Fitting a nanobody to a bacterial DUF1667 protein

A glutamate interrupts a run of valines in a bacterial DUF1667 domain-containing protein, placing a negative charge in an otherwise oily stretch. That protein is the target for this ranked series of nanobody variants. Every structure here is predicted, and every binding outcome is computed from those structures rather than measured.

The target sequence: MKKHEMICIVCPMSCHLEVDLDDQGQVLNVAGNACNRGDVYARKELTNPTRMLTSTVKILGAMYERLPVITSSDIPKGMMFEVMKALAHVEVVAPIKMNEVIIKNVCGLDVDIIASRSMERTH

The starting nanobody: EVQLVESGGRLVRTGGSLRLSCAASGFTSSIQTMGWFRQAPGKEREVVAAILVDSDPTWHADFVKGRFTISRDNAKNTVYLQMNSLKPEDTAVYYCAASQSRVLFLLPTNYDYWGQGTQVTVSS

Modelled complex:
Amino acid sequence: MKKHEMICIVCPMSCHLEVDLDDQGQVLNVAGNACNRGDVYARKELTNPTRMLTSTVKILGAMYERLPVITSSDIPKGMMFEVMKALAHVEVVAPIKMNEVIIKNVCGLDVDIIASRSMERTH
Amino acid sequence: EVQLVESGGRLVRTGGSLRLSCAASGFTSSIQTMGWFRQAPGKEREVVAAILVDSDPTWHADFVKGRFTISRDNAKNTVYLQMNSLKPEDTAVYYCAASQSRVLFLLPTNYDYWGQGTQVTVSS
């Protein structure tokens, strides 16, 4: 059994959590949480952390050379590098509307990359 | 489930003209963008032109501007590439590609469906 200490960031209480893990990294117990959200947070963060990703892609024919993009939902934290690599290989032409899907199912995930702003064709 | 079939590639002389066709079949209602790419021996596949489903806007690479025109048949799921003033450097396999995104992509990795290609050869 391994013990892991962490701070819950779900609410302002900032509960100090103790998490018991087995030798395979499975969560056996969570203590110190004031509510069930702290238990859920600890289990997710230690086993399957996810994050939203924001970035840019190359765009031609617009006022600016980069188009801001965001993931349509959270992605596994361990996938962020692979998604960033996929974005490096994207080049698009204006016009692009806000929320337009740039990459569907990026890196095989059930997550899209979408434009986070509109950009008009200027040339 | 989407199938793209190119046709029209052949041998032509420098200065000649050629029209390529790309017919889409299968689950074509998902297609929002279509494009033409080409690949010469020893080179990477490169975008030639792209078009949205409603045929506006279109985009053409600088190296073909004024010579090639992409268009779409308003009654069919067919995209064309009219190639005029052909040069030997236009010799390549030409591929049709399609995407479910309503975005004119410049790189091949962003296209979901591909045809098998049609050879265009421009002689001196």

Numbering runs sequentially along each chain, not by an antibody scheme. The binder's CDR3 loop lies along the target strand from E91 to V93, while CDR2 rests against target V93 and P95. Each trial alters the parent sequence, meaning the best design so far, and is compared with it.

Trial 1 makes the substitution S101W in CDR3, and predicted affinity is lower. The serine only grazes target V101 and I102, and with tryptophan the binder cannot be placed reliably, so the contacts leave the cause open.

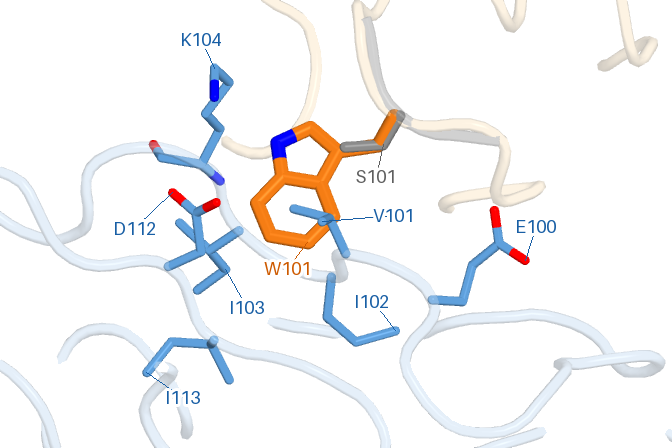
S101W overlaid on the parent's pose, with the old side chain gray, the new one orange and target residues, including V101 and I102, blue. Only one of the repeated predictions is pictured each time, with dashes for its possible hydrogen bonds; the text counts only contacts that most of the models share.

Trial 2, L106D in CDR3, gives much lower predicted affinity. The leucine nestles against target L60, E91 and V93, and its backbone hydrogen-bonds to that of E91. No dependable pose emerges for aspartate, which probably loses the nonpolar packing and brings a negative charge too near the glutamate.

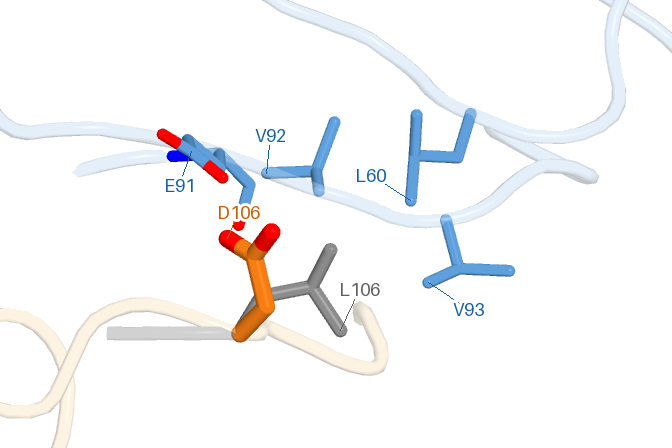
L106D overlaid on the parent's pose, beside target L60, E91 and V93.

With W59L in CDR2, trial 3 sends predicted affinity far lower. The tryptophan lies against target V93, while the variant's position is uncertain. Leucine is also hydrophobic, so the broad ring itself may matter.

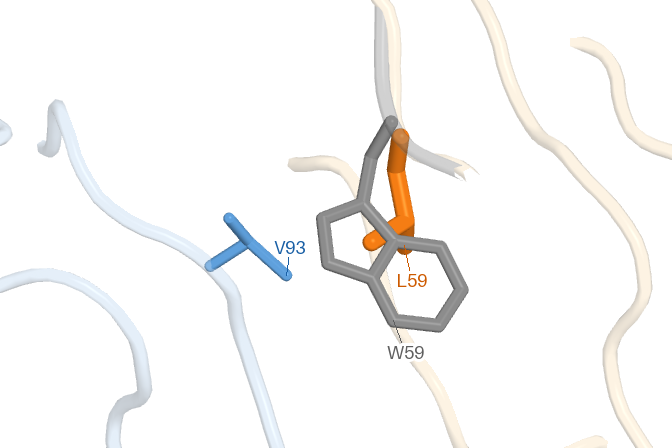
W59L overlaid on the parent's pose, next to target V93.

Trial 4 puts L107R into CDR3, and predicted affinity is much higher. Leucine leans on target H89 and E91 but cannot complement a charge. Arginine keeps both contacts and adds a salt bridge to E91, the likely source of the gain. This variant becomes the parent sequence.

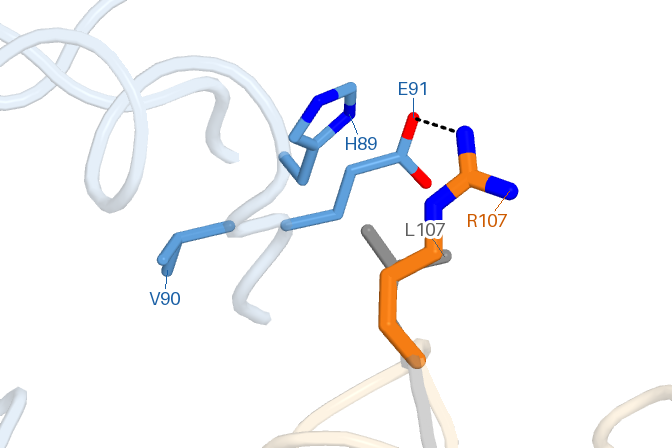
L107R with target H89, V90 and E91.

In trial 5, S101N lowers predicted affinity. Asparagine brushes target I103 and K104 as well as V101 and I102, and binder R102 gains a salt bridge to target E100. These added contacts do not explain the decline.

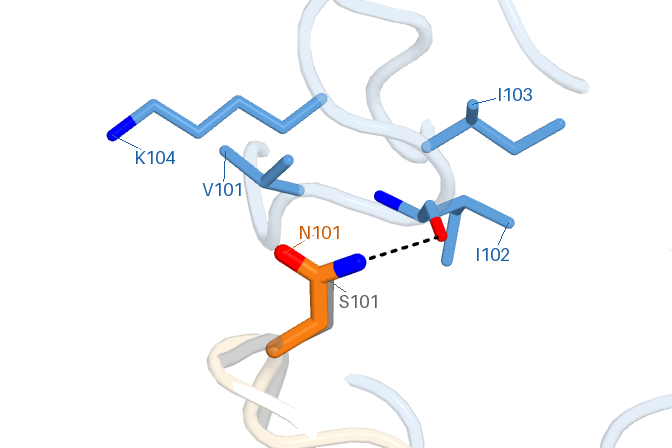
S101N alongside target V101 through K104.

Trial 6 pairs W59V with N110Y in CDR3, for a much lower predicted affinity. In the parent, binder W59 covers target V93 and binder N110 just reaches target V90 and I103. The variant has no trustworthy pose. Losing the ring could be enough, as with W59L, but the tyrosine's share is unknown.

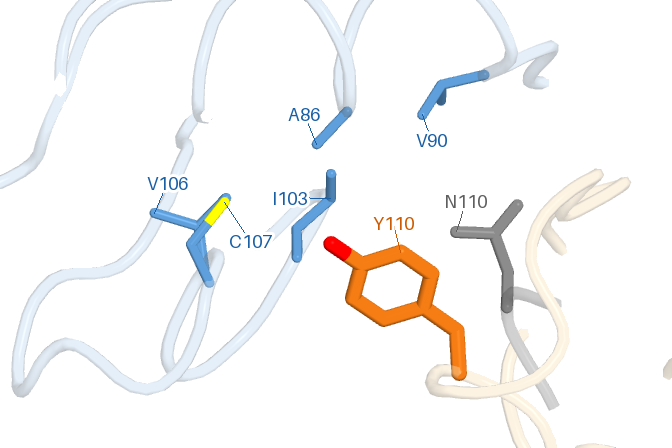
N110Y near target A86, V90 and I103.

Trial 7 is S101G, and predicted affinity comes out far lower. The faint contact with target V101 and I102 remains. Binder Q100 now meets target K104, and binder R102 gains a salt bridge to target E100 and a backbone hydrogen bond to target V101. Again the contacts do not account for the loss, though serine outranks both larger and smaller replacements and may suit the loop's shape.

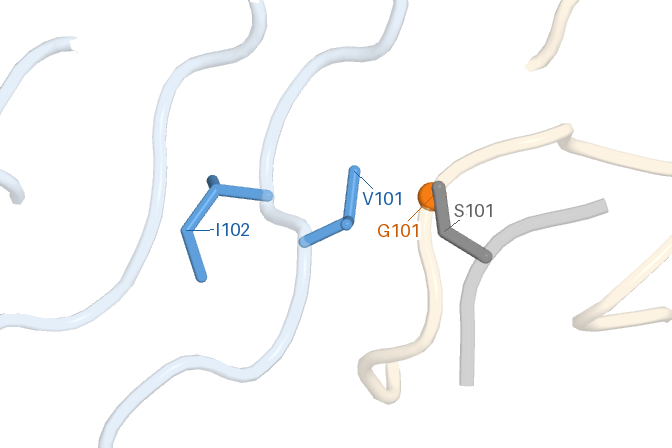
S101G beside target V101 and I102.

The CDR3 substitutions R102S and R107T together leave predicted affinity much lower in trial 8. In the parent, binder R102 only skims target E100, whereas binder R107 forms the salt bridge to target E91. The new pose is unresolved. Short, neutral threonine cannot make that bridge, but the two effects cannot be separated.

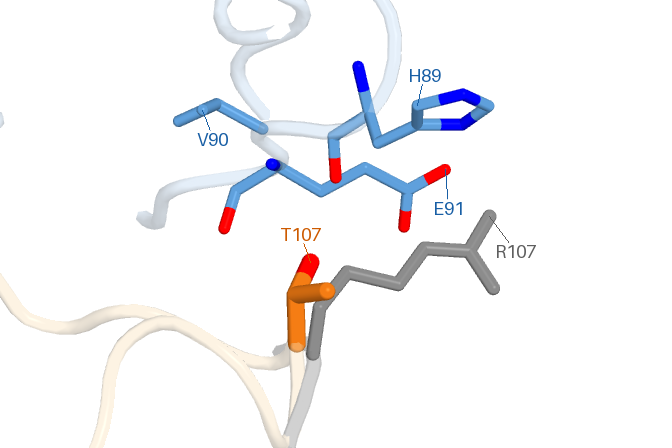
R107T overlaid on the parent's pose, with target H89, V90 and E91.

Trial 9 tries R107H alone, and predicted affinity is far lower. Histidine makes only glancing contact with target H89 and loses both the packing and the salt bridge at E91. Shorter than arginine and mostly uncharged at neutral pH, it seems to lack the reach and charge this spot favors.

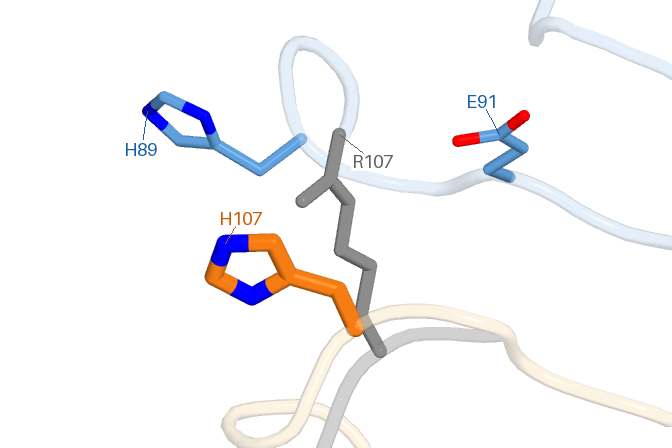
R107H with target H89 and E91.

V103T, in CDR3, yields much lower predicted affinity in trial 10. The valine tucks against target V92 and I96, and the variant finds no convincing placement. Threonine has nearly the same shape but swaps a methyl for a hydroxyl, which suggests that this hydrophobic patch tolerates polarity poorly.

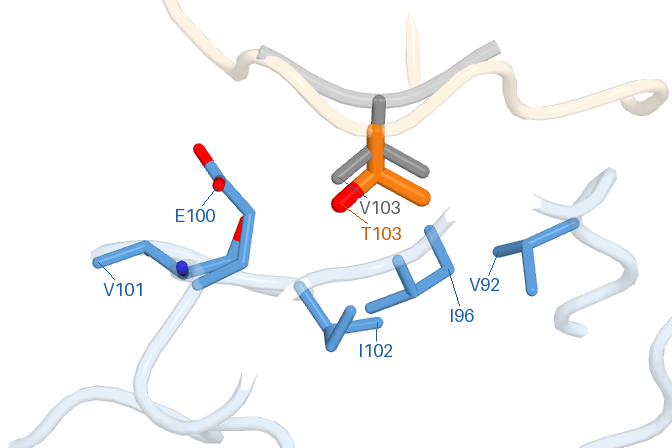
V103T overlaid on the parent's pose, among target V92, I96 and I102.

Trial 11 combines F105S and L106D in CDR3, and predicted affinity is again far lower. The parent's phenylalanine presses on target V92 and I102, and its leucine on target L60, E91 and V93. Making both polar presumably strips away that packing, though no reliable model shows it. L106D was already costly alone, so the serine's own effect is unclear.

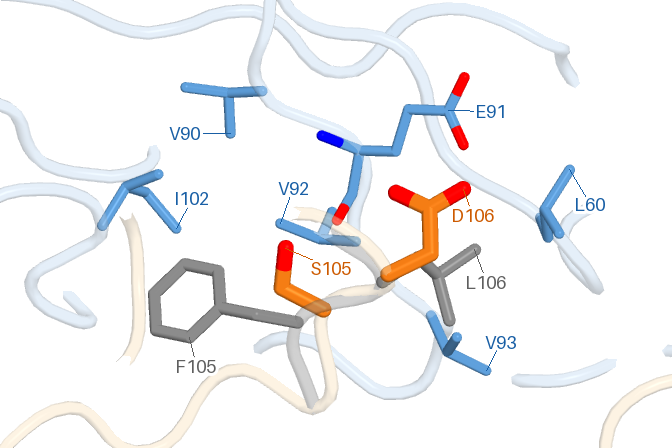
F105S and L106D overlaid on the parent's pose, near target L60, E91, V92, V93 and I102.

Trial 12 moves to CDR1 with I31D, which lowers predicted affinity. Neither residue keeps a consistent contact with the target, so the interface offers no direct explanation.

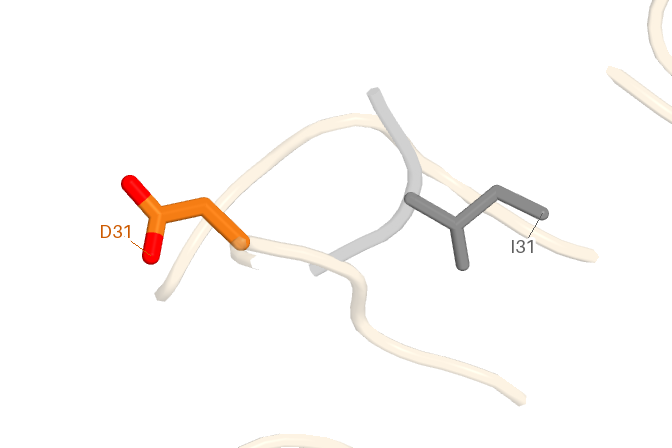
I31D, with the parent overlaid on the variant's pose and no target residue close enough to draw.

With L104I in CDR3, trial 13 reaches a higher predicted affinity. Both residues rest on target V93 and share a backbone hydrogen bond with it, and neighboring binder F105 now also contacts target V90. Isoleucine branches close to the backbone and favors extended strands, so it may steady this pairing. The substitution joins R107 in the parent sequence.

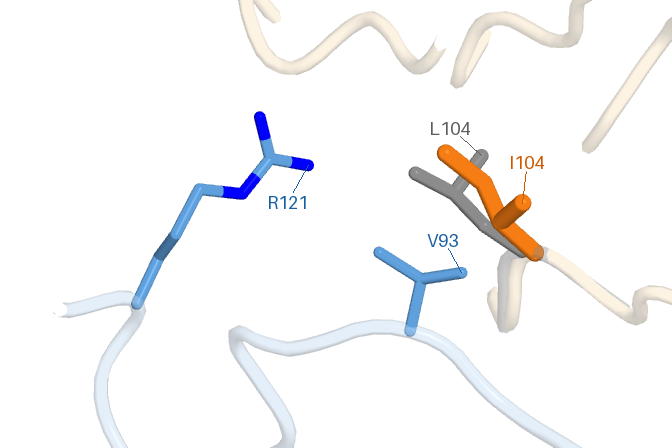
L104I with target V93 and R121.

Trial 14 introduces L106H and R107L, and predicted affinity is much lower. The variant cannot be positioned with confidence. Leucine gives up the salt bridge to target E91, and the more polar histidine may fit poorly against target L60 and V93, though its contribution is not isolated.

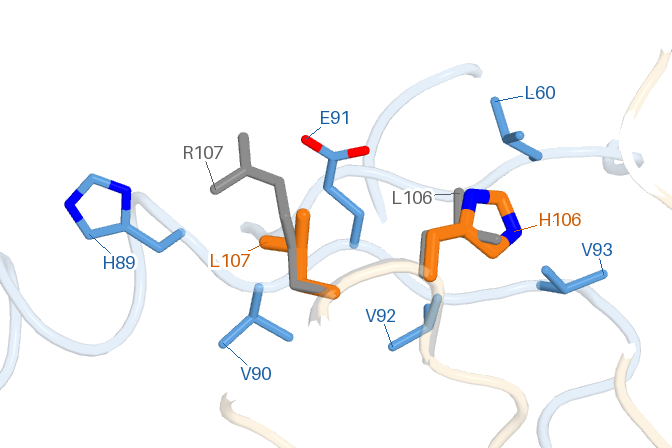
L106H and R107L overlaid on the parent's pose, near target L60, H89, E91 and V93.

In trial 15, L106I and T109E, both in CDR3, produce higher predicted affinity. Isoleucine preserves the contacts with target L60, E91 and V93, including the backbone hydrogen bond to E91. Binder position 109 has no lasting target contact before or after. The unchanged contacts do not reveal which substitution helps, and both pass into the parent sequence.

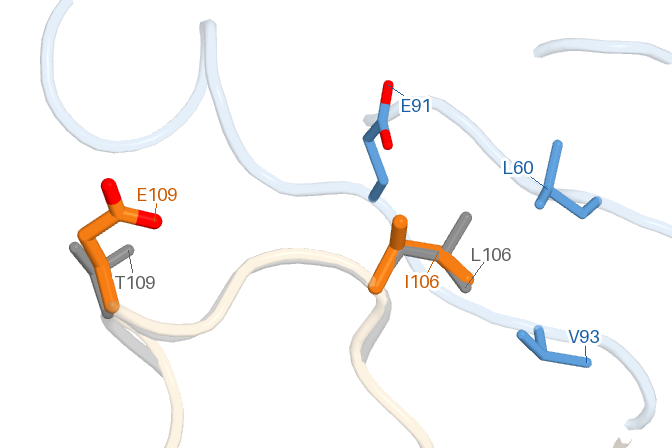
L106I and T109E, with target L60, E91 and V93.

Trial 16 couples W59I with V103Y, leaving predicted affinity far lower. The parent's tryptophan meets target V93, and its valine sits among target V92, I96 and I102. One side chain shrinks while the other grows, and without a credible pose either could be responsible.

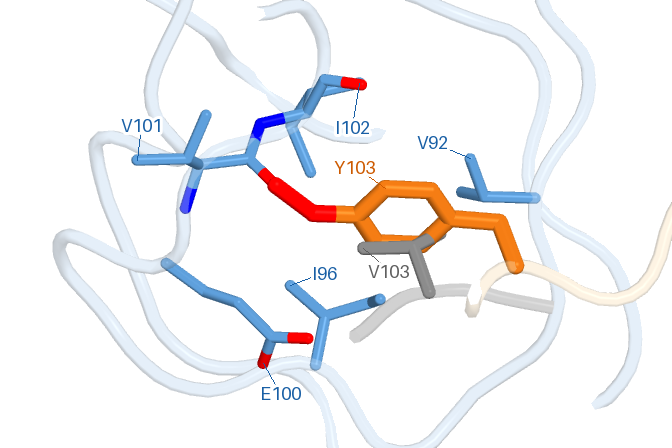
V103Y among target V92, I96 and I102.

Trial 17 makes V103Y by itself, and predicted affinity is much lower even with binder W59 intact. The pose is again uncertain. Tyrosine is probably too bulky for the valine's place by target V92, I96 and I102, and like threonine it brings a hydroxyl to a nonpolar patch.

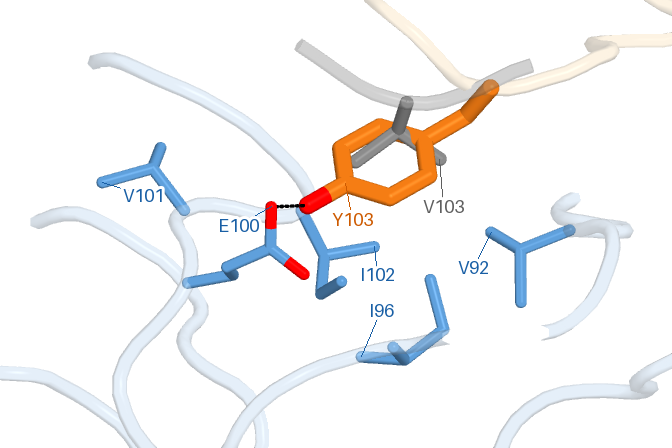
V103Y with target V92, I96 and E100 through I102.

The best design overall comes from trial 15. It carries L104I, L106I, L107R and T109E, with a confidently modelled interface and much higher predicted affinity than the start.

Its sequence: EVQLVESGGRLVRTGGSLRLSCAASGFTSSIQTMGWFRQAPGKEREVVAAILVDSDPTWHADFVKGRFTISRDNAKNTVYLQMNSLKPEDTAVYYCAASQSRVIFIRPENYDYWGQGTQVTVSS

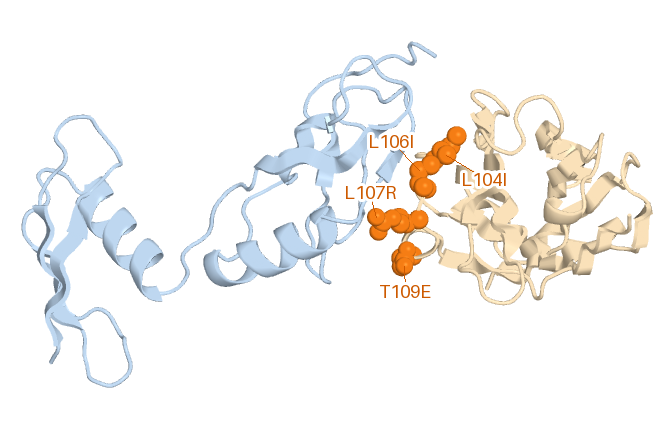
The whole final complex, with the target pale blue, the binder pale orange and the side chains that differ from the start as orange spheres.

For this target, the predictions favor a CDR3 that pairs backbone to backbone with target E91 and V93 and covers the surrounding nonpolar surface. On the binder, that means a compact valine at 103, isoleucine at 104, a large hydrophobe such as phenylalanine at 105, and isoleucine or leucine at 106. Arginines flank this stretch: binder R107 pairs with target E91 and gives the clearest predicted gain, while binder R102 bridges to target E100 in the final model. In CDR2, the predictions favor keeping tryptophan at 59 against target V93, with binder P57 resting on target P95 and binder T58 hydrogen-bonding to target R121.

They disfavor polar or bulky residues at binder position 103, an acid at 106 or 31, smaller aliphatic side chains at 59, and short or neutral ones at 107. They also favor leaving serine at 101, even though it hardly meets the target.